The binder covered a partly helical, partly looped surface of a bacterial replication protein, with exposed aromatic side chains and several positive charges. The binder was an antibody Fv, and its heavy and light chains both reached this surface.

Target sequence: MAKKLPPAKDWKSREIKDWNSHTFFAYLCDAHRQRRGIDYFSAKGIKIDVSMIKRMYDEFGKEETKMFIDECLKQYRGSAQFKVATFWFMSTYMKAQVMPDVQLAMQRQKQIAVEQDDMDDIEF

Starting design: VH: QVQLVQSGAEVKKPGSSVKVSCKASGYTFTDYIMNWVRQAPGQGLEWMGWIVPGEGYKYYNPKFKGRVTITADKSTSTAYMELSSLRSEDTAVYYCAREDREIGLDYWGQGTTVTVSS VL: DIVMTQSPDSLAVSLGERATINCRSSQSFDDDYELEFFEWYQQKPGQPPKLLIYKASTRASGVPDRFSGSGSGTDFTLTISSLQAEDVAVYYCFHRPGALHTFGGGTKVEIK

In silico complex, binder last:
Amino acid sequence: MAKKLPPAKDWKSREIKDWNSHTFFAYLCDAHRQRRGIDYFSAKGIKIDVSMIKRMYDEFGKEETKMFIDECLKQYRGSAQFKVATFWFMSTYMKAQVMPDVQLAMQRQKQIAVEQDDMDDIEF
Amino acid sequence: QVQLVQSGAEVKKPGSSVKVSCKASGYTFTDYIMNWVRQAPGQGLEWMGWIVPGEGYKYYNPKFKGRVTITADKSTSTAYMELSSLRSEDTAVYYCAREDREIGLDYWGQGTTVTVSS
Amino acid sequence: DIVMTQSPDSLAVSLGERATINCRSSQSFDDDYELEFFEWYQQKPGQPPKLLIYKASTRASGVPDRFSGSGSGTDFTLTISSLQAEDVAVYYCFHRPGALHTFGGGTKVEIK
Repeated sequence: MAKKLPPAKDWKSREIKDWNSHTFFAYLCDAHRQRRGIDYFSAKGIKIDVSMIKRMYDEFGKEETKMFIDECLKQYRGSAQFKVATFWFMSTYMKAQVMPDVQLAMQRQKQIAVEQDDMDDIEF
Repeated sequence: QVQLVQSGAEVKKPGSSVKVSCKASGYTFTDYIMNWVRQAPGQGLEWMGWIVPGEGYKYYNPKFKGRVTITADKSTSTAYMELSSLRSEDTAVYYCAREDREIGLDYWGQGTTVTVSS
Repeated sequence: DIVMTQSPDSLAVSLGERATINCRSSQSFDDDYELEFFEWYQQKPGQPPKLLIYKASTRASGVPDRFSGSGSGTDFTLTISSLQAEDVAVYYCFHRPGALHTFGGGTKVEIK
């Protein structure tokens, strides 16, 4: 029996390595509602959002893209006209300042994990 | 009714700095991106950078990184561009331009002439 | 980094005739996302630039219908179908798909 991934929109049931652009979009919608208290809607449509998300995780990685979304939702102030933190705004105007911090944070986490593995492998 | 009014012409010596202002009116300053663009005499347009006044996000053309600083004061609806370590090739007209997220650079300031000479 | 190369550098066209201006991108703009941020600007002597075309083919408010934009991939075209005296200007392509914004080198249009 071939093993089947959970539905792509069920981000809670998938490992990040198995997330696709629709998984990320479902996550974005849920995280936006949870963190900001209002429903997400796309600035330029869902097709453009999923294309921009895919371009981002292809370039920077899926874990980095999830952390990027999380950090943007945390930082976004918005205004009366622009209450929704759209992925288009994140990718266009926030990425240059937010993504480097995400990359440094991911790099530090990888270094800590390597150091712990090296320590665990040492036997006397 | 949208207006971008820039500060007056400046004459500067090499090695000094210039700070050009751009006062915005007729729209919600924090809902748009402010760009700076320059044009040397007889030359084309050269994009310098932008700022999101509400959040303070900004990006500079790598050609100018290290010499250009773009800021905004939302209480006065005024954007600023400061260019340091001036050289004769920095002689240009400097424009501010409002970026509409959908449309582009839809309103421009009148331009500020900066002349760098000994 | 994307380089925007315009051709020709200058163009002389008789009144009422068609003017064609080209802009070539160093990278292909094959999806709708990148076309959303392709623009043309007009600059008349002694004036600030003025937005003509956005989203590659949409005329800005108040722009006459003799101006049209087209293109995809690496090649984009601004067309003035019947040149008028007031169309004497320098025309610039511009691309702003992300943080980096880039002008082309400009094309000067004159009356022949």

Every structure here was computed, as was every verdict on whether a change strengthened, weakened or maintained binding; nothing was measured. Numbering runs sequentially along each chain rather than following an antibody scheme. Binder residues are marked heavy or light, and the rest belong to the target.

At the start, the heavy chain lay over the target's F82, W88, F89 and Y93 and extended to M94, A96 and Q97. The light chain's CDR-L1 met I48, M52 and W88, and acidic residues from the binder paired with K44 and R55.

## Round 1: heavy 33, 52 and 57

The first variant was heavy I33V/V52P/Y57N. Heavy I33, in CDR-H1, had rested against the target's Y93. In CDR-H2, heavy V52 had touched F89 and Y93, while heavy Y57 lay on M94 and Q97 and hydrogen-bonded to Q75.

Of the two, the starting design was predicted to be by far the better binder, and it remained the working design. The variant had no reliable pose. Losing a ring and putting proline into the loop were both plausible causes, but the substitutions could not be separated.

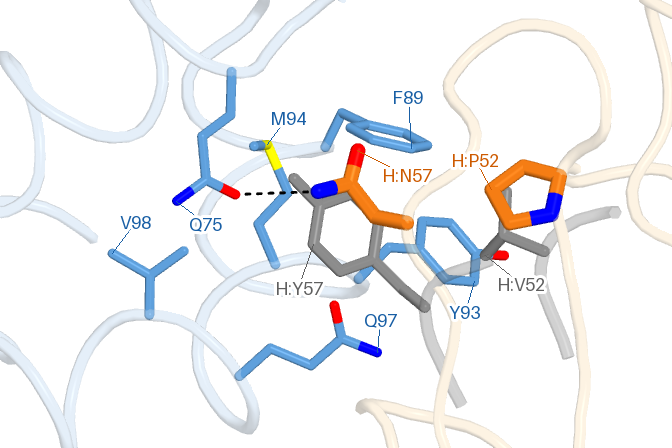
Heavy Y57N and V52P near the target's Q75, F89, Y93, M94 and Q97, with old side chains gray, new ones orange and target residues blue. Dashes in these pictures mark polar contacts in a single prediction; some don't hold up in repeat predictions, and the text doesn't count them.

## Round 2: heavy 33

Heavy I33Y put an aromatic ring in place of the branched side chain beside the target's Y93.

The mutant looked like a step backward in predicted binding and was dropped. It could not be placed with confidence. Two tyrosines can stack well, but this spot probably lacked room for a second ring.

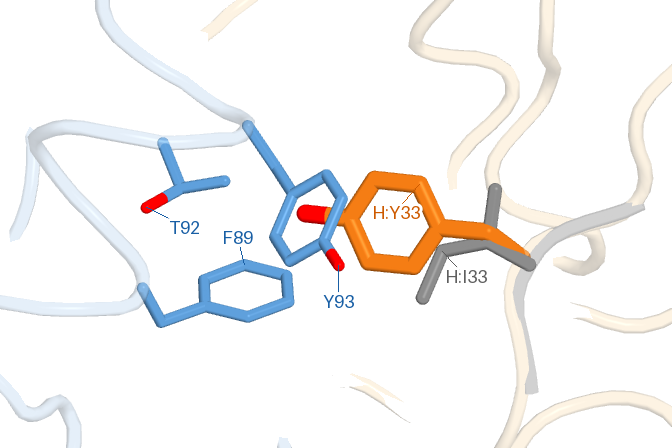
Heavy I33Y, laid onto the earlier design's pose, with the target's F89, T92 and Y93.

## Round 3: heavy 101

Heavy R101V changed a CDR-H3 arginine that had lain against the target's F82, W88 and F89.

In this model, the substitution left the binder far worse at binding, and it was discarded. No dependable pose emerged. Arginine offers aromatic rings both a long aliphatic stem and a flat, positive tip, and valine likely lacked the reach and charge to replace it.

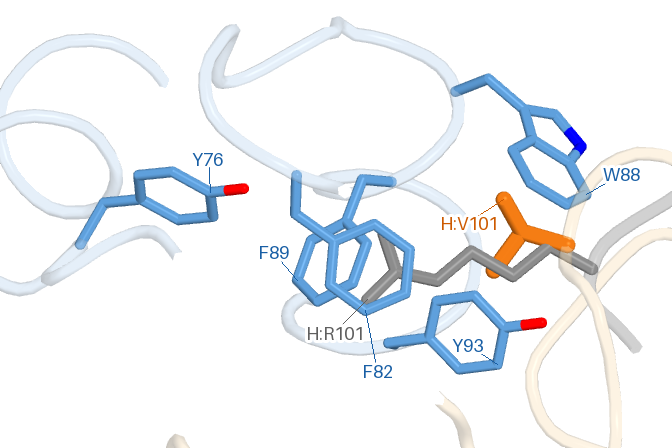
Heavy R101V among the target's Y76, F82, W88, F89 and Y93.

## Round 4: heavy 57

Heavy Y57F removed the hydroxyl from the tyrosine that hydrogen-bonded to the target's Q75 and rested on M94 and Q97.

The modelled interaction gained strength, and this variant became the working design. Heavy F57 stayed on M94 and Q97 without the hydrogen bond. Elsewhere, heavy E55 settled against R77, while light D31 and E34 lost their salt bridges to R55. The ring seemed to be the useful part of the tyrosine, and its hydroxyl may have cost more to take out of water than the bond repaid.

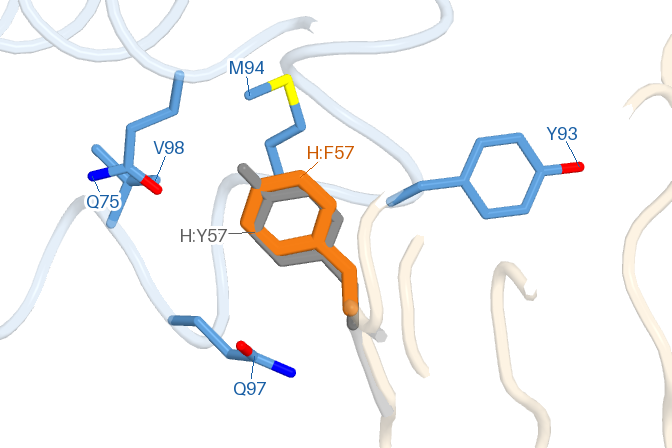
Heavy Y57F with the target's Q75, Y93, M94, Q97 and V98.

## Round 5: heavy 33

Heavy I33W brought the largest side chain to the position where isoleucine touched the target's Y93.

Swapped into the working design, it severely impaired predicted binding and was not kept. The pose was uncertain, but the result agreed with the tyrosine in round 2 and suggested a space too tight for rings.

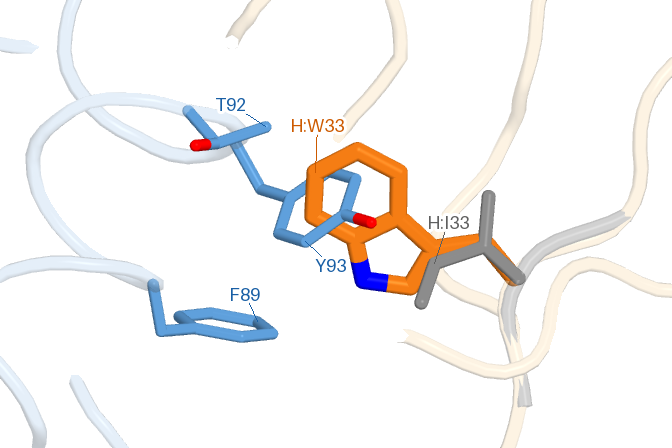
Heavy I33W, overlaid on the earlier design's pose, beside the target's F89, T92 and Y93.

## Round 6: heavy 57

Heavy F57W enlarged the ring lying on the target's M94 and Q97.

Neither the variant nor the working design was the better predicted binder, so phenylalanine stayed. Tryptophan held M94 and Q97 and also reached Q75, F89 and V98. Light Y33 picked up I48, while heavy E99 stopped packing against Y93. This site evidently had room for a larger ring, though the wider contact brought no net benefit.

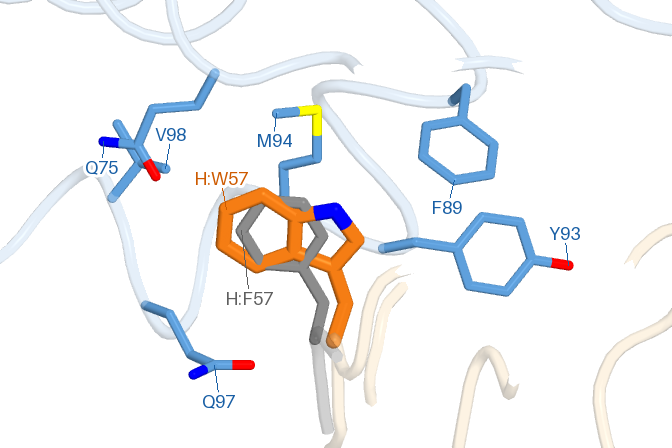
Heavy F57W with the target's Q75, F89, Y93, M94, Q97 and V98.

## Round 7: heavy 102, light 30 and 98

Heavy E102A was combined with light D30Q/G98Q. Heavy E102, in CDR-H3, had formed a salt bridge with the target's K44. Light D30, in CDR-L1, had only grazed S51 and R55, and light G98, in CDR-L3, had brushed T92.

The mutant looked like a setback in the calculation and was set aside. Heavy A102 made only faint contact with K44 and W88. Light Q30 skimmed R55, light Q98 skimmed T92 and K95, and light Y33 gained I48. The lost salt bridge was the likeliest cause, although the light substitutions could have contributed.

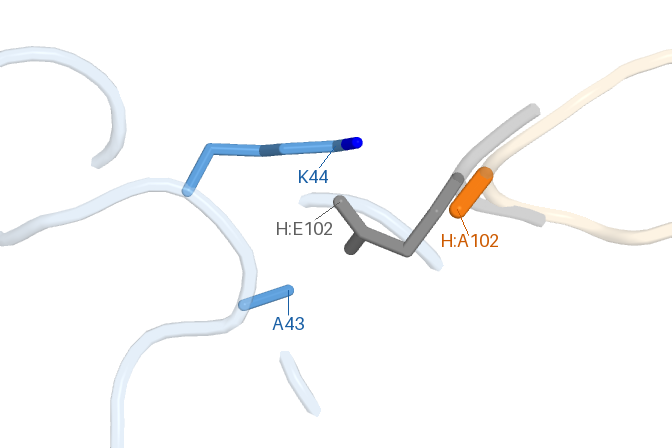
Heavy E102A beside the target's A43 and K44.

## Round 8: heavy 50 and 101, light 29

Heavy W50Y/R101K and light F29L were each chemically conservative. Heavy W50, in CDR-H2, had leaned on the target's Y93, heavy R101 on F82 and F89, and light F29, in CDR-L1, on R55.

In the model, the set left the binder much weaker, with no trustworthy pose, and the working design stood. Lysine kept arginine's charge but not its flat tip, and the other substitutions shrank or removed a ring. Any of these losses could have mattered.

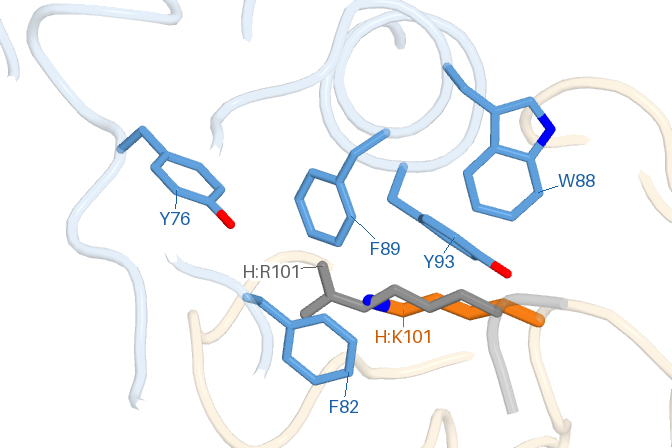
Heavy R101K among the target's Y76, F82, W88, F89 and Y93.

## Round 9: heavy 99

Heavy E99P replaced a CDR-H3 glutamate that both hydrogen-bonded to and packed against the target's Y93.

The computed interaction lost a great deal of strength, and glutamate was retained. The variant found no convincing pose. Proline's side chain could not accept a hydrogen bond from the tyrosine, and its rigid backbone may also have distorted the loop carrying heavy R101 and E102.

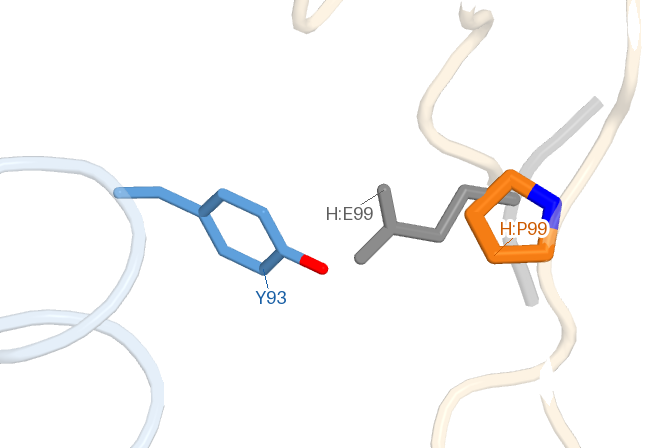
Heavy E99P next to the target's Y93.

## Round 10: heavy 55, 57 and 58

Heavy E55D/F57Q/K58I altered one stretch of CDR-H2. Heavy E55 had rested on the target's R77 and hydrogen-bonded to the backbone of R77 and G78. Heavy F57 had covered M94 and Q97, and heavy K58 had made a backbone hydrogen bond with Q97.

Introduced together, the substitutions sharply impaired predicted binding and were dropped. The pose was unresolved. Aspartate may have been too short to reach the target's backbone, and glutamine lacked the ring, but no single cause was isolated.

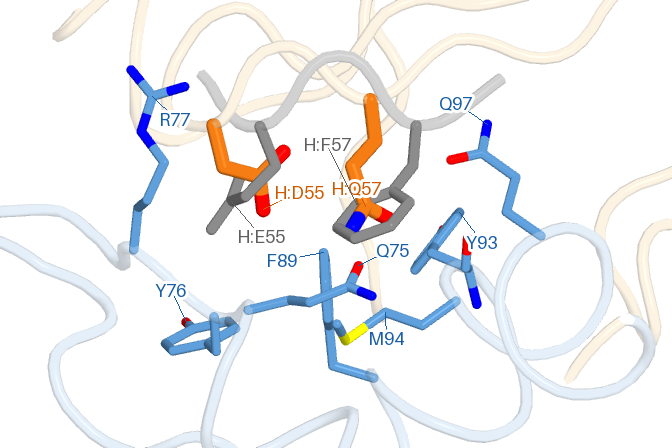
Heavy E55D and F57Q with the target's Q75, Y76, R77, M94 and Q97.

## Round 11: heavy 101, light 29 and 33

Heavy R101E was joined by light F29Y/Y33D. Heavy R101 had contacted the target's F82 and F89, while in CDR-L1 light F29 had contacted R55 and light Y33 had contacted M52.

Of the two, the working design was by far the stronger predicted binder, and it was kept. The variant could not be positioned reliably. It offered carboxylates to aromatic rings and a methionine, probably a poor match even on a surface with positive charges nearby.

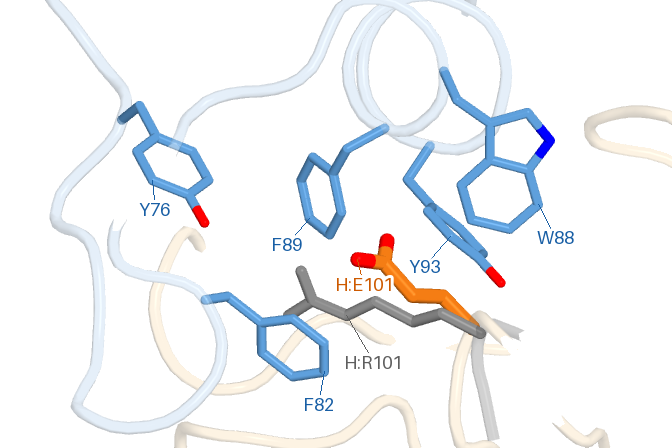
Heavy R101E among the target's Y76, F82, W88, F89 and Y93.

## Round 12: heavy 57

Heavy F57A cut the side chain on the target's M94 and Q97 back to a methyl group.

The mutant looked like a large step backward in the model and was discarded. It gave no clear pose. As a lone substitution, it pointed to the ring as a major support of the interface, and so to a likely contributor in rounds 1 and 10.

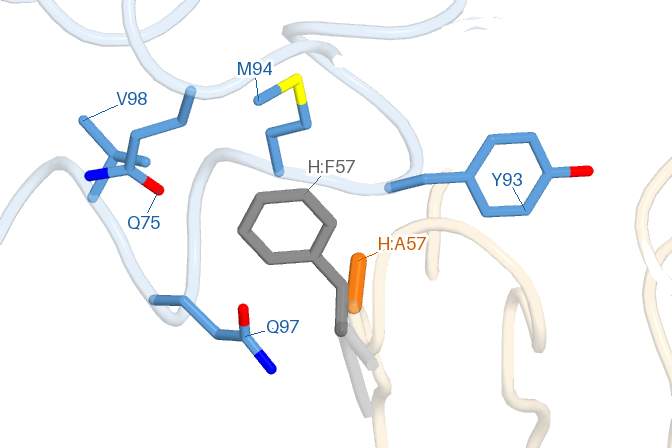
Heavy F57A with the target's Q75, Y93, M94, Q97 and V98.

## Round 13: heavy 33, 57 and 101

Heavy I33P/F57Q/R101Y touched every heavy CDR. The old residues had packed against the target's Y93, against M94 and Q97, and against F82 and F89, respectively.

The modelled variant was far worse at binding, lacked a credible pose and was not carried forward. Losing the ring at heavy 57 might have been enough, so little could be concluded about the proline or the tyrosine.

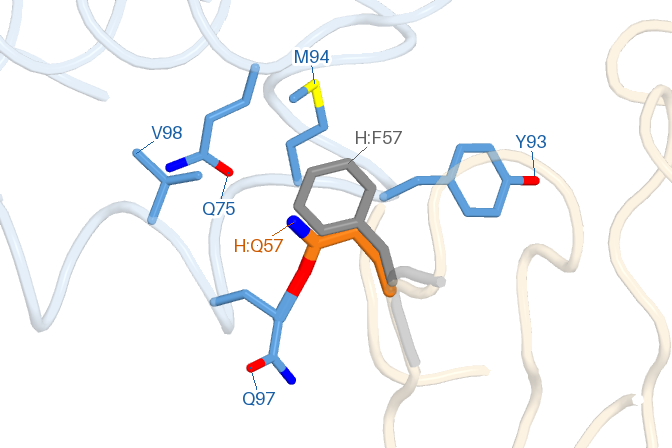
Heavy F57Q with the target's Q75, Y93, M94, Q97 and V98.

## Round 14: heavy 33

Heavy I33V, this time alone, trimmed one carbon from the side chain against the target's Y93.

The predicted interaction kept about the strength of the working design, which retained isoleucine. Valine still touched Y93, so a compact branched side chain seemed sufficient. The loss in round 1 therefore more likely involved heavy V52P, Y57N or both.

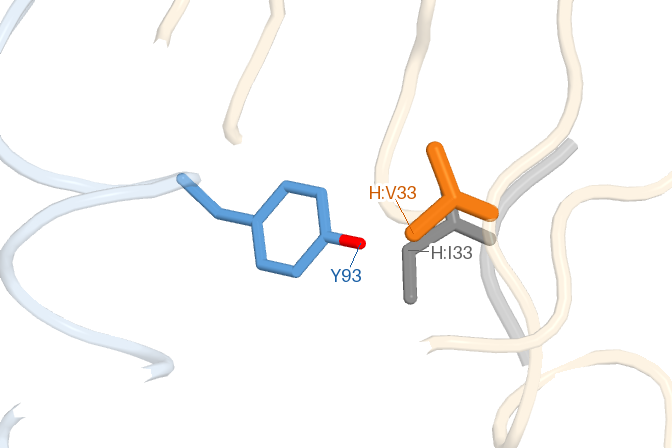
Heavy I33V against the target's Y93.

## Round 15: heavy 101, light 96 and 98

Heavy R101E was paired with light R96K/G98F. Heavy R101 had lain on the target's F82 and F89. In CDR-L3, light R96 had marginal contact with W88 and Y93, as did light G98 with T92.

Placed in the working design, the set greatly impaired computed binding and was dropped. No firm pose was obtained. The charge reversal shared with round 11 was the main suspect, though a phenylalanine in place of glycine could also have crowded the interface.

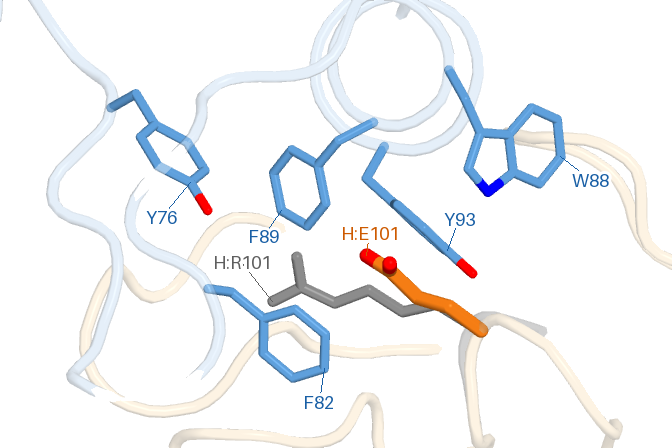
Heavy R101E, laid onto the earlier design's pose, with the target's Y76, F82, W88, F89 and Y93.

## Round 16: heavy 102

Heavy E102W exchanged the salt-bridge partner of the target's K44 for a large aromatic residue.

Of the two, the working design was predicted to bind better, so glutamate stayed. Tryptophan packed against A43 and K44, heavy E55 gained contact with Y76, and light D31 hydrogen-bonded to S51. These additions apparently did not make up for the charge pair, consistent with round 7.

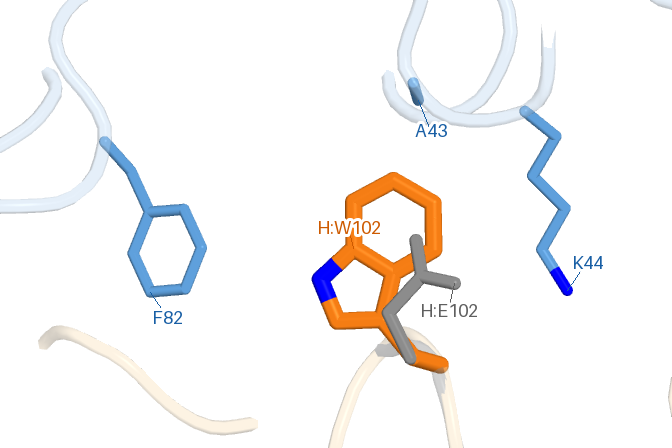
Heavy E102W with the target's A43, K44 and F82.

## Round 17: light 30, 36 and 37

Light D30S/E36Q/F37I removed two negative charges and a ring from CDR-L1. Light D30 had grazed the target's S51 and R55. Light E36 had formed a salt bridge with K44 and touched I48, and light F37 had rested on K44, M52 and W88.

The mutant looked like a large improvement in predicted binding and became the working design. Light Q36 packed against K44, while light S30 and I37 had no persistent target contact. Light Y33 gained I48 and heavy E99 lost its packing on Y93, but both shifts had occurred in round 6 without benefit. The contacts did not explain the gain. Less repulsion within this acidic loop, or less crowding, might have helped, but no substitution could be credited alone.

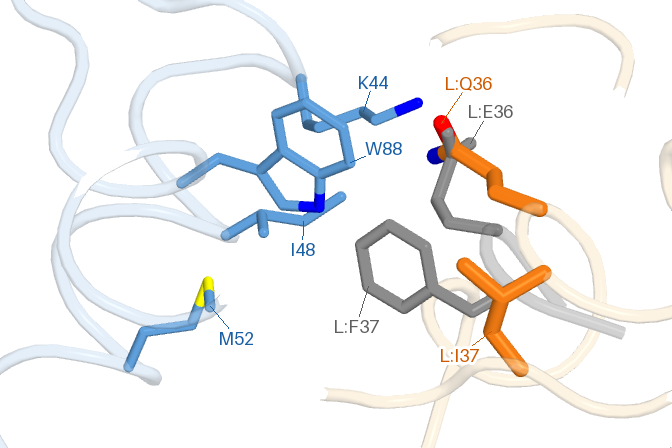
Light E36Q and F37I with the target's K44, I48, M52 and W88.

## The final design

The best design carried heavy Y57F and light D30S/E36Q/F37I. It was predicted to bind far better than the start, with a confidently modelled interface.

Final design: VH: QVQLVQSGAEVKKPGSSVKVSCKASGYTFTDYIMNWVRQAPGQGLEWMGWIVPGEGFKYYNPKFKGRVTITADKSTSTAYMELSSLRSEDTAVYYCAREDREIGLDYWGQGTTVTVSS VL: DIVMTQSPDSLAVSLGERATINCRSSQSFSDDYELQIFEWYQQKPGQPPKLLIYKASTRASGVPDRFSGSGSGTDFTLTISSLQAEDVAVYYCFHRPGALHTFGGGTKVEIK

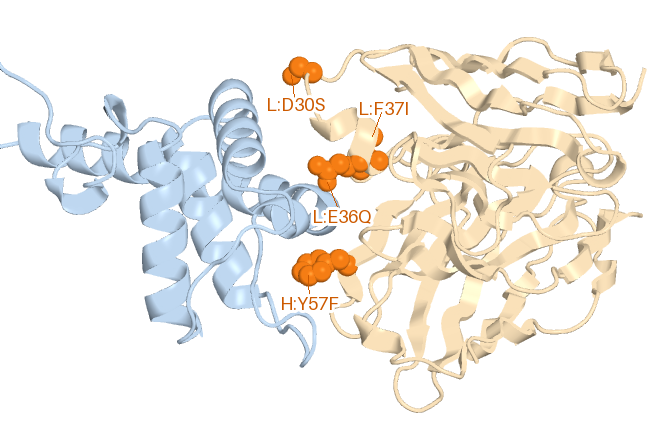
The whole final complex, with the target pale blue, the binder pale orange and the side chains that differ from the start as orange spheres.

## What the predictions favored

The predictions favored a binder built around the target's aromatic patch, with arginine at heavy 101 across F82, W88 and F89. The target's Y93 was best met by a compact branched residue at heavy 33, either isoleucine or valine, and by glutamate rather than proline at heavy 99. Heavy W50 and V52 also surrounded it, though neither was tested alone. The target's M94 and Q97 called for a ring at heavy 57, where phenylalanine did better than tyrosine and about as well as tryptophan.

Acidic residues appeared useful in specific places. Glutamate at heavy 102 was favored opposite K44, and heavy E55 held the backbone of R77 and G78. The best design did without the light chain's salt bridges to K44 and R55. Its less acidic CDR-L1 instead packed light F29 on R55, light Y33 on I48 and M52, and light Q36 on K44.

The predictions argued against rings at heavy 33, small or polar non-aromatic residues at heavy 57, proline at heavy 99, and giving up heavy R101 or E102. Extra contacts alone were no guide to stronger predicted binding.